# Designing a minibinder against a NifU family protein

A tyrosine, with its broad ring and hydrogen-bonding hydroxyl, stands out among the aliphatic and polar side chains of a mostly helical site on the target, a bacterial NifU family protein. The binder is an 82-residue minibinder. Every structure and binding outcome here comes from computation rather than experiment.

Target sequence: MGIEILQEQLEGLKPVLDTAGRAISIVRAEGETITFKLVGFCNGCECSGSYKEGLQDLVREHCPEYSIVEFIED

Starting binder sequence: NAKKDKKEELKKKIEKIKKQADDFFDKFTKDIKDLDDEDADKKRKSIKKNLKFVAQIIADLAKEADEDPSDFLKKLLKKLKK

Computed backbone of the complex, before any changes:
Amino acid sequence: MGIEILQEQLEGLKPVLDTAGRAISIVRAEGETITFKLVGFCNGCECSGSYKEGLQDLVREHCPEYSIVEFIED
Amino acid sequence: NAKKDKKEELKKKIEKIKKQADDFFDKFTKDIKDLDDEDADKKRKSIKKNLKFVAQIIADLAKEADEDPSDFLKKLLKKLKK
């Protein structure tokens, strides 16, 4: 299961995200759906789009069993 | 005023993140020296993905701080080609 590799990549980003006042976590991975929580990305309408594309690419590469990627933005 | 205070705070965050990116690259350079070609290539791909996220964060914060990040981003891209 490739979710461990994805979590490792996210842990590598954590020092930078923490400094920026942001966070990315996996909150659910069930069936065909994986759900990320994005904290601190949405103070404007469009700031999170590039990060969502990057996360979708990581899922496609490491966890292709999750065909549906969801985001919760705080 | 509050606008100048937020700008100064963002500039401090940007400088810390630039230093974190430099530290990531320095560690990466040391880590790959003893790896065979296959393992080194895997690590190179991984660091490139992480640095893409870092570059996006720097660009977003620089935009909020009314700063131009292009000199650093050019430097970062040059490192990734090596």

At the start, binder helix 1 lies against target P15, V16, T19 and A20. Helix 2 runs from target E61, past L58 and L13, to Y51 and R22. Each mutant is made from the best design so far, called the parent sequence, and is compared with it.

## 1. Q20→M and E64→D

Should Q20→M and E64→D be adopted, the target is predicted to be held about as tightly as before. Binder Q20, in helix 1, hydrogen-bonds to target T19 and the P15 backbone while resting on V16. Methionine gives up those bonds but lies against P15 and V16, so nonpolar contact may make up the difference. Binder position 64, in helix 2, has no lasting contact in either form. The parent sequence stays.

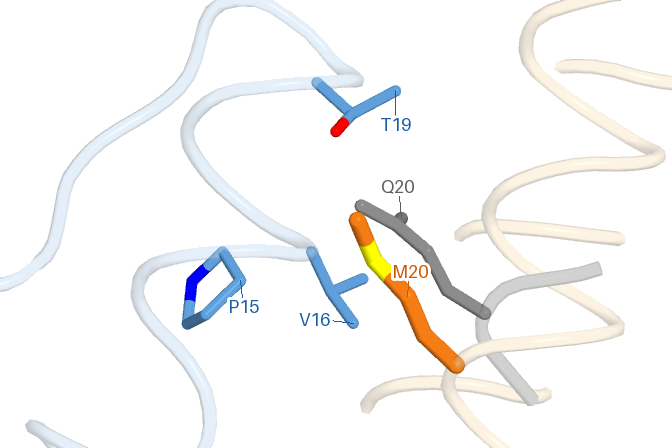
Q20→M beside target P15, V16 and T19, with the old side chain gray, the new one orange and target residues blue. Throughout, dashed lines are the polar contacts of just the one model drawn; the text goes by what most predictions agree on, which may be fewer bonds.

## 2. I17→E and F53→L

If I17→E and F53→L go ahead, the parent sequence is expected to remain by far the better binder. Binder I17, in helix 1, covers target V16, T19 and A20, while F53, in helix 2, fits among target L13, Y51, G54, L55 and L58. The mutant cannot be placed reliably on the target. A charge on a largely nonpolar patch and the loss of the ring are both plausible causes. Neither change is kept.

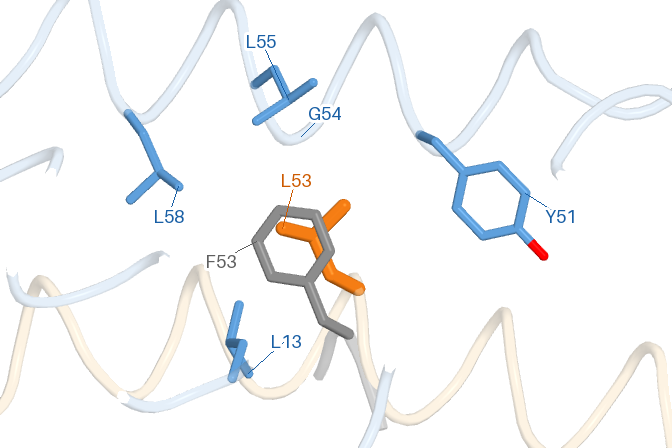
F53→L with target L13, Y51, G54, L55 and L58.

## 3. S46→L and D60→E

With S46→L and D60→E, both in helix 2, the modelled binder holds the target about as firmly. Binder S46 only grazes target Q9, whereas leucine meets I5, Q9 and H62 and bonds to Q9 through its backbone. Binder E60 preserves the salt bridge to target R22 and the hydrogen bond to Y51, and also reaches C47. The added contacts bring no clear benefit, and the parent sequence stands.

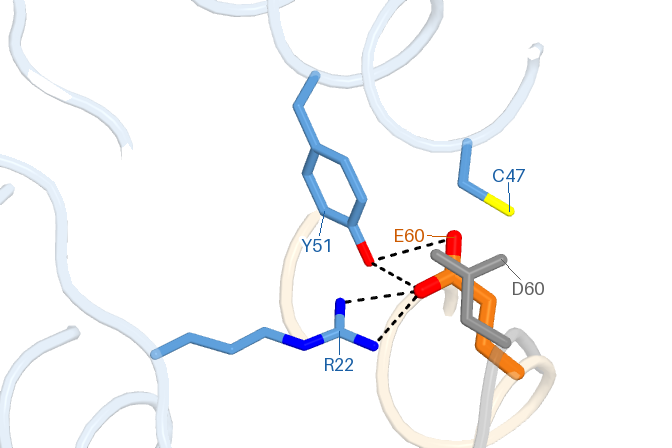
D60→E beside target R22, C47 and Y51.

## 4. K16→M and F53→M

K16→M with F53→M is a predicted loss for binding. Binder position 16, in helix 1, leans on target T19 either way. Binder M53 still meets target L13, Y51 and G54 but loses L55 and L58, suggesting that a slim, flexible chain fills this hollow less well than a ring. New hydrogen bonds to target Q9 and H62 elsewhere apparently do not compensate. Both changes are dropped.

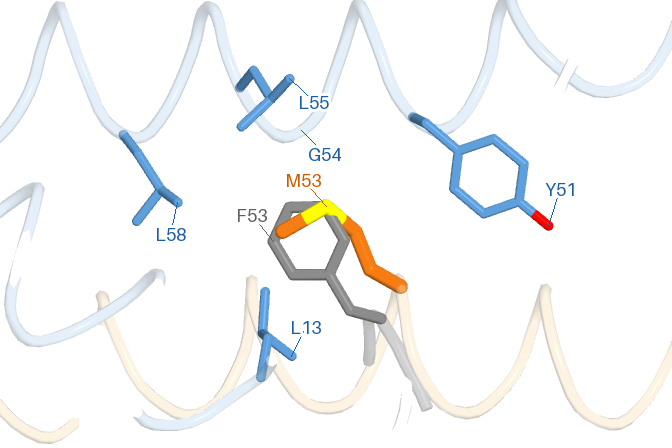
F53→M among target L13, Y51, G54, L55 and L58.

## 5. K16→R and D60→N

After K16→R and D60→N, the binder is predicted to bind more loosely. Arginine keeps the contact with target T19. Neutral asparagine still hydrogen-bonds to target Y51, but loses aspartate's packing there and its salt bridge to R22. The bridge from binder K49 to target E61 also disappears. Weaker charge pairing may explain the result, though neither change is tested alone. The parent sequence stays.

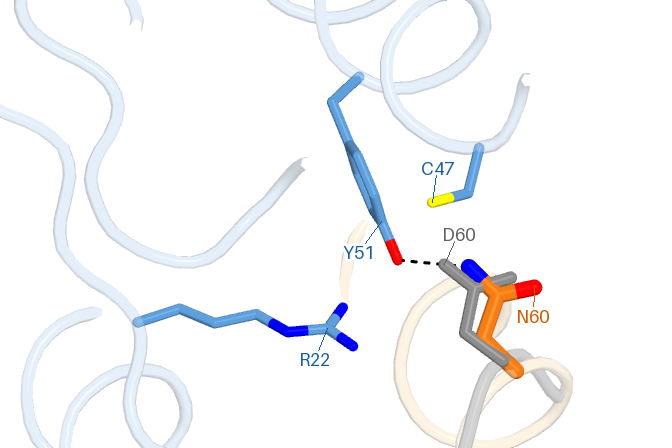
D60→N with target R22, C47 and Y51.

## 6. L61→V and E64→L

In silico, the L61→V and E64→L mutant's predicted affinity falls far below that of the parent sequence. In helix 2, binder L61 only brushes target A20 and R22, and E64 has no stable partner, yet the mutant finds no dependable binding position. The contacts do not explain this. Valine's lower preference for helices might unsettle the binder itself. Neither change is retained.

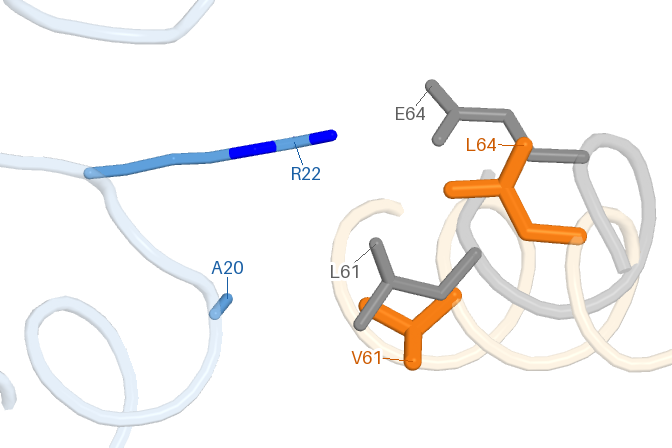
L61→V and E64→L with target A20 and R22.

## 7. F24→L and K49→E

Should F24→L and K49→E be adopted, the target is expected to be held more tightly. In helix 1, binder F24 rests on target V16, while leucine merely skims G12 and V16. In helix 2, binder E49 stays against target L58 but gives up lysine's salt bridge to E61. Binder K45 takes over that bridge, and N50 gains a hydrogen bond to target Q9, so the benefit may come from rearranged polar contacts. This mutant becomes the parent sequence.

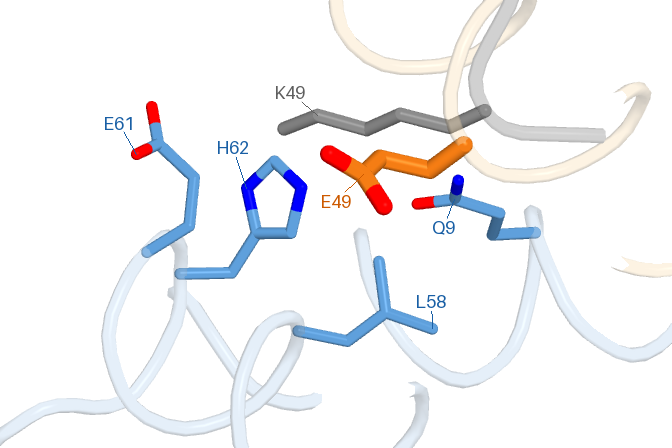
K49→E beside target Q9, L58, E61 and H62.

## 8. F53→I and I57→K

If F53→I and I57→K go ahead, the parent sequence is predicted to be much the stronger binder. Binder F53 and I57 sit a turn apart on helix 2, with I57 against target V16 and Y51. Together, the changes remove the ring and bring a charge into this hydrophobic centre. Either could explain why no trustworthy bound arrangement emerges, and both are discarded.

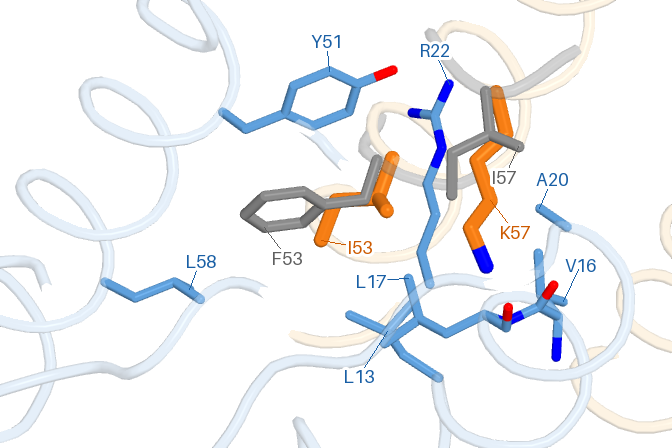
F53→I and I57→K laid onto the earlier design's pose, with target L13, V16, L17, A20, R22, Y51 and L58.

## 9. L24→M and S46→L

With L24→M and S46→L, the modelled binder holds the target more firmly. Binder M24, like leucine, only grazes target G12 and V16. Binder L46 keeps the backbone hydrogen bond to target Q9 and adds packing against it. That packing, or leucine's preference for helices, may help. However, S46→L gives no net gain in mutant 3, so it cannot take sole credit. Both changes enter the parent sequence.

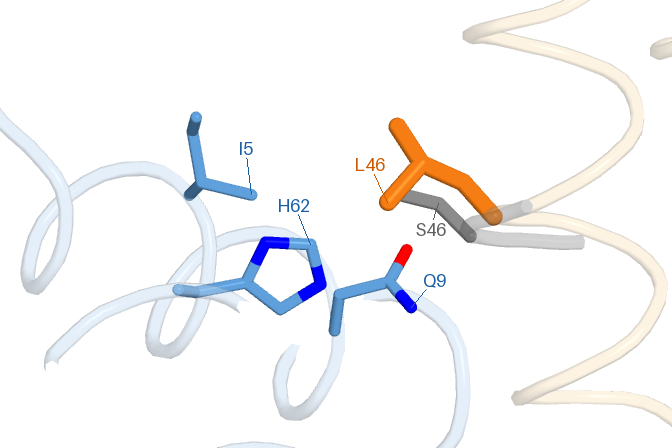
S46→L with target I5, Q9 and H62.

## 10. K30→E and N50→Q

K30→E with N50→Q is a computed gain for binding. Binder position 30, in helix 1, makes no persistent target contact. In helix 2, Q50 does what asparagine does, bonding to target Q9 and its backbone and resting on Q9 and L13. Binder E49 now lies against target H62, while binder Q20 loses its packing on target P15. The longer amide may fit more comfortably, but the contacts offer little explanation. Both changes are carried forward.

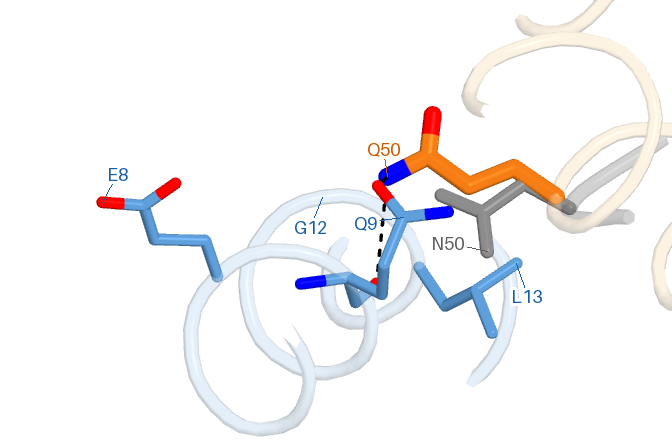
N50→Q beside target E8, Q9, G12 and L13.

## 11. M24→A and F53→G

After M24→A and F53→G, the binder is expected to bind far more loosely. Alanine loses methionine's faint contacts. Glycine, with no side chain, leaves target Y51, G54, L55 and L58 and scarcely reaches L13. Binder Q50 also loses part of its hold on target Q9. An empty hollow is the likeliest cause, perhaps compounded by glycine loosening the helix. The parent sequence stays.

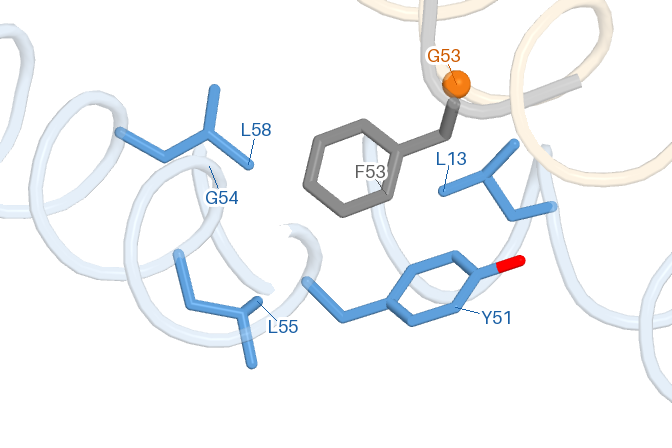
F53→G with target L13, Y51, G54, L55 and L58.

## 12. K18→F and Q20→L

The K18→F and Q20→L mutant's computed affinity declines relative to the parent sequence. Binder position 18, in helix 1, has no steady partner either way. Binder L20 lies on target P15 and V16 but cannot make glutamine's hydrogen bonds. Methionine loses the same bonds in mutant 1 without a net penalty, so leucine's branched shape or the new phenylalanine may be responsible. Neither change is kept.

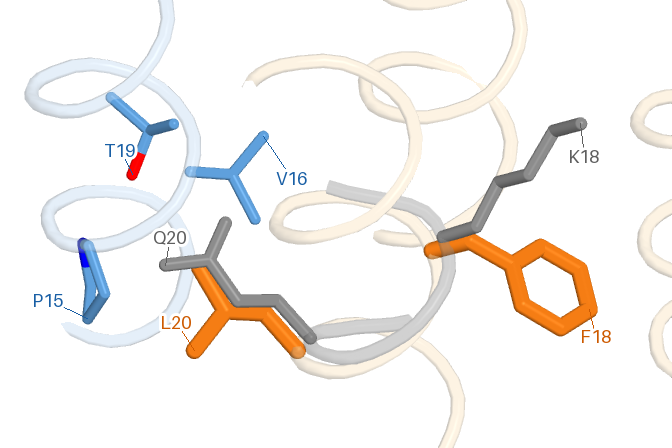
Q20→L and K18→F with target P15, V16 and T19.

## 13. K13→N and D60→E

Should K13→N and D60→E be adopted, the target is predicted to be held more weakly. Binder position 13, in helix 1, touches target T19 in both forms. In this parent sequence, binder D60 only hydrogen-bonds to target Y51, and glutamate adds packing there and a salt bridge to R22. Meanwhile, the backbone of binder Q56 loses its bond to target Y51, and binder E49 approaches the like-charged target E61. These shifts may outweigh the gains. Both changes are dropped.

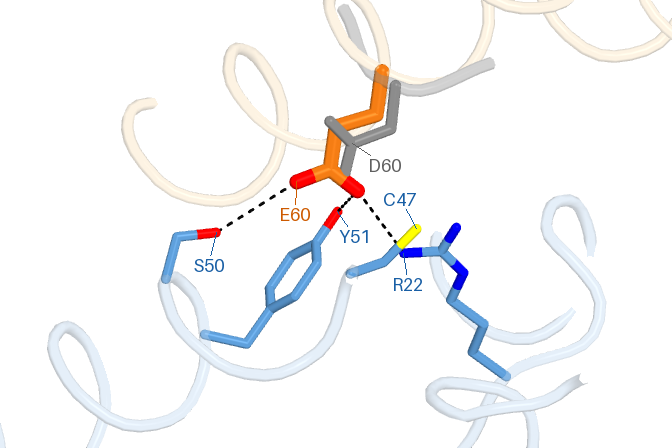
D60→E beside target R22, C47, S50 and Y51.

## 14. K45→R and E49→T

If K45→R and E49→T go ahead, the parent sequence is expected to remain the better binder. Binder K45, in helix 2, forms a salt bridge with target E61, but arginine makes no lasting contact despite its equal charge. Binder T49 keeps target L58 while losing glutamate's hydrogen bonds to Q9 and H62. Both changes thin the polar network, which probably accounts for the decline, and neither is retained.

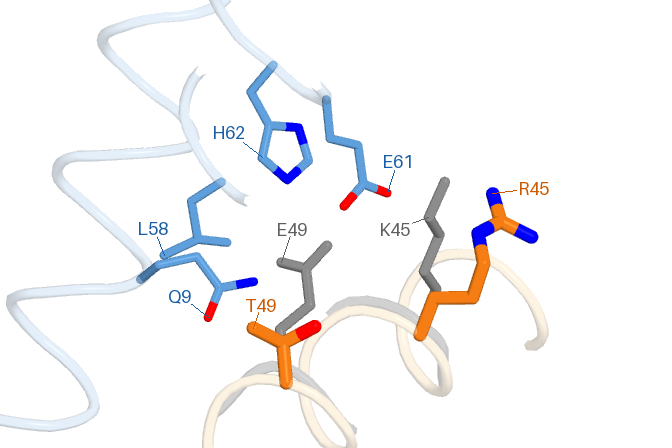
E49→T and K45→R with target Q9, L58, E61 and H62.

## 15. L46→I and Q50→H

With L46→I and Q50→H, the modelled binder holds the target far less firmly. Binder I46 still touches target Q9 but loses its backbone hydrogen bond. Binder H50 retains the bond to the target Q9 backbone and reaches G12, yet no longer bonds to the Q9 side chain. Leaving that amide with fewer partners may be costly, as may putting a β-branched isoleucine in the helix. The parent sequence stands.

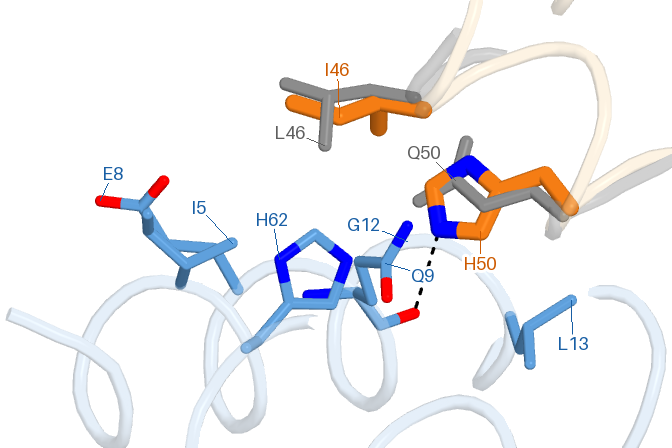
Q50→H and L46→I with target I5, E8, Q9, G12, L13 and H62.

## 16. Q50→F and I57→V

Q50→F with I57→V is a large predicted loss for binding. Binder F50 lies on target G12 and L13 but abandons Q9, which also loses packing from binder L46 and a hydrogen bond from binder E49. Binder V57 keeps target V16 and Y51, although the neighbouring Q56 loses its backbone bond to Y51. Disruption around target Q9 seems the likelier cause, but valine may contribute. Both changes are discarded.

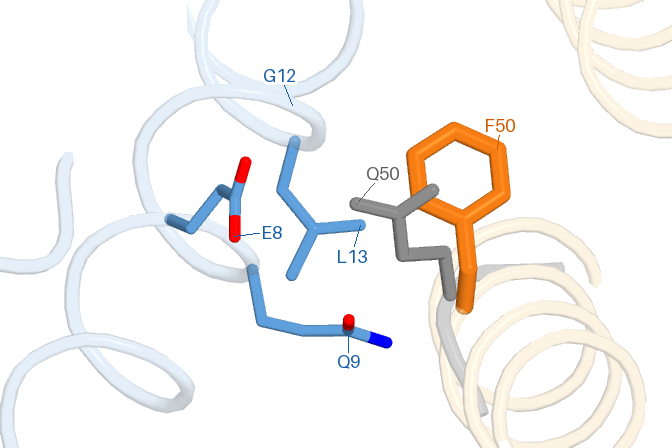
Q50→F beside target E8, Q9, G12 and L13.

## 17. E49→F and E64→M

After E49→F and E64→M, the binder is predicted to bind more loosely. Binder F49 rests against target Q9, G54 and L58 but cannot make glutamate's hydrogen bonds to Q9 and H62. The salt bridge from binder K45 to target E61 also goes, and binder position 64 remains unengaged. As in mutant 14, packing seems a poor substitute for the polar network. Neither change is kept.

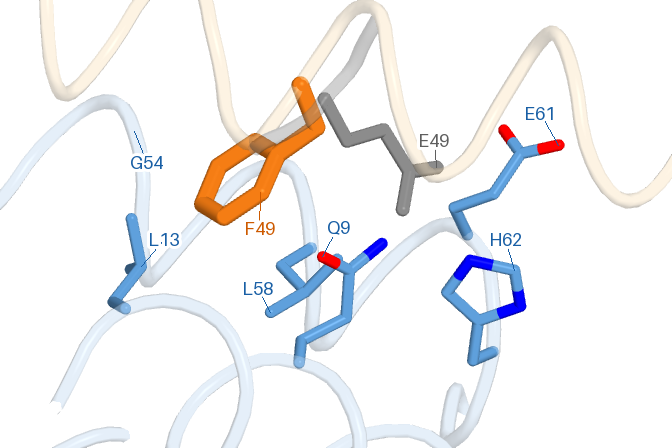
E49→F with target Q9, L13, G54, L58, E61 and H62.

## The resulting design

Mutant 10 is the overall best, with a confidently modelled interface and far better predicted binding than the start. It carries F24→M, K30→E, S46→L, K49→E and N50→Q.

Final binder sequence: NAKKDKKEELKKKIEKIKKQADDMFDKFTEDIKDLDDEDADKKRKLIKEQLKFVAQIIADLAKEADEDPSDFLKKLLKKLKK

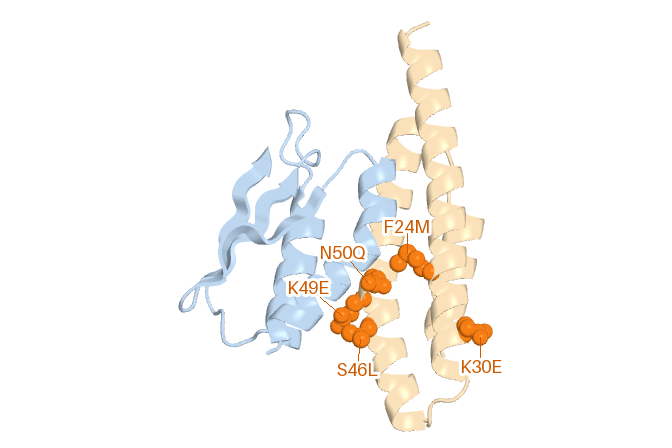
The whole final complex, with the target pale blue, the binder pale orange and side chains that differ from the start as orange spheres.

## What this target wants from a binder

Because the changes come in pairs, preferences at single positions are inferences. The predictions favor a hydrophobic centre, with phenylalanine at binder position 53 among target L13, Y51, G54, L55 and L58, and isoleucines at binder positions 17 and 57 over target V16.

Beside this centre, they favor a polar network around target Q9, made by binder Q50, E49 and the backbone of L46. Binder E49 also engages target H62, and a lysine at binder position 45 pairs with target E61. At the other end, binder D60 and the Q56 backbone hydrogen-bond to target Y51. Binder Q20 suits target P15 and T19, though methionine appears tolerated.

The predictions argue against shrinking binder F53, placing charges at 17 or 57, or trading the hydrogen bonds at 49 and 50 for aromatic bulk. They also favor keeping binder D60 acidic and avoiding L61→V with E64→L, even though those two positions hardly meet the target.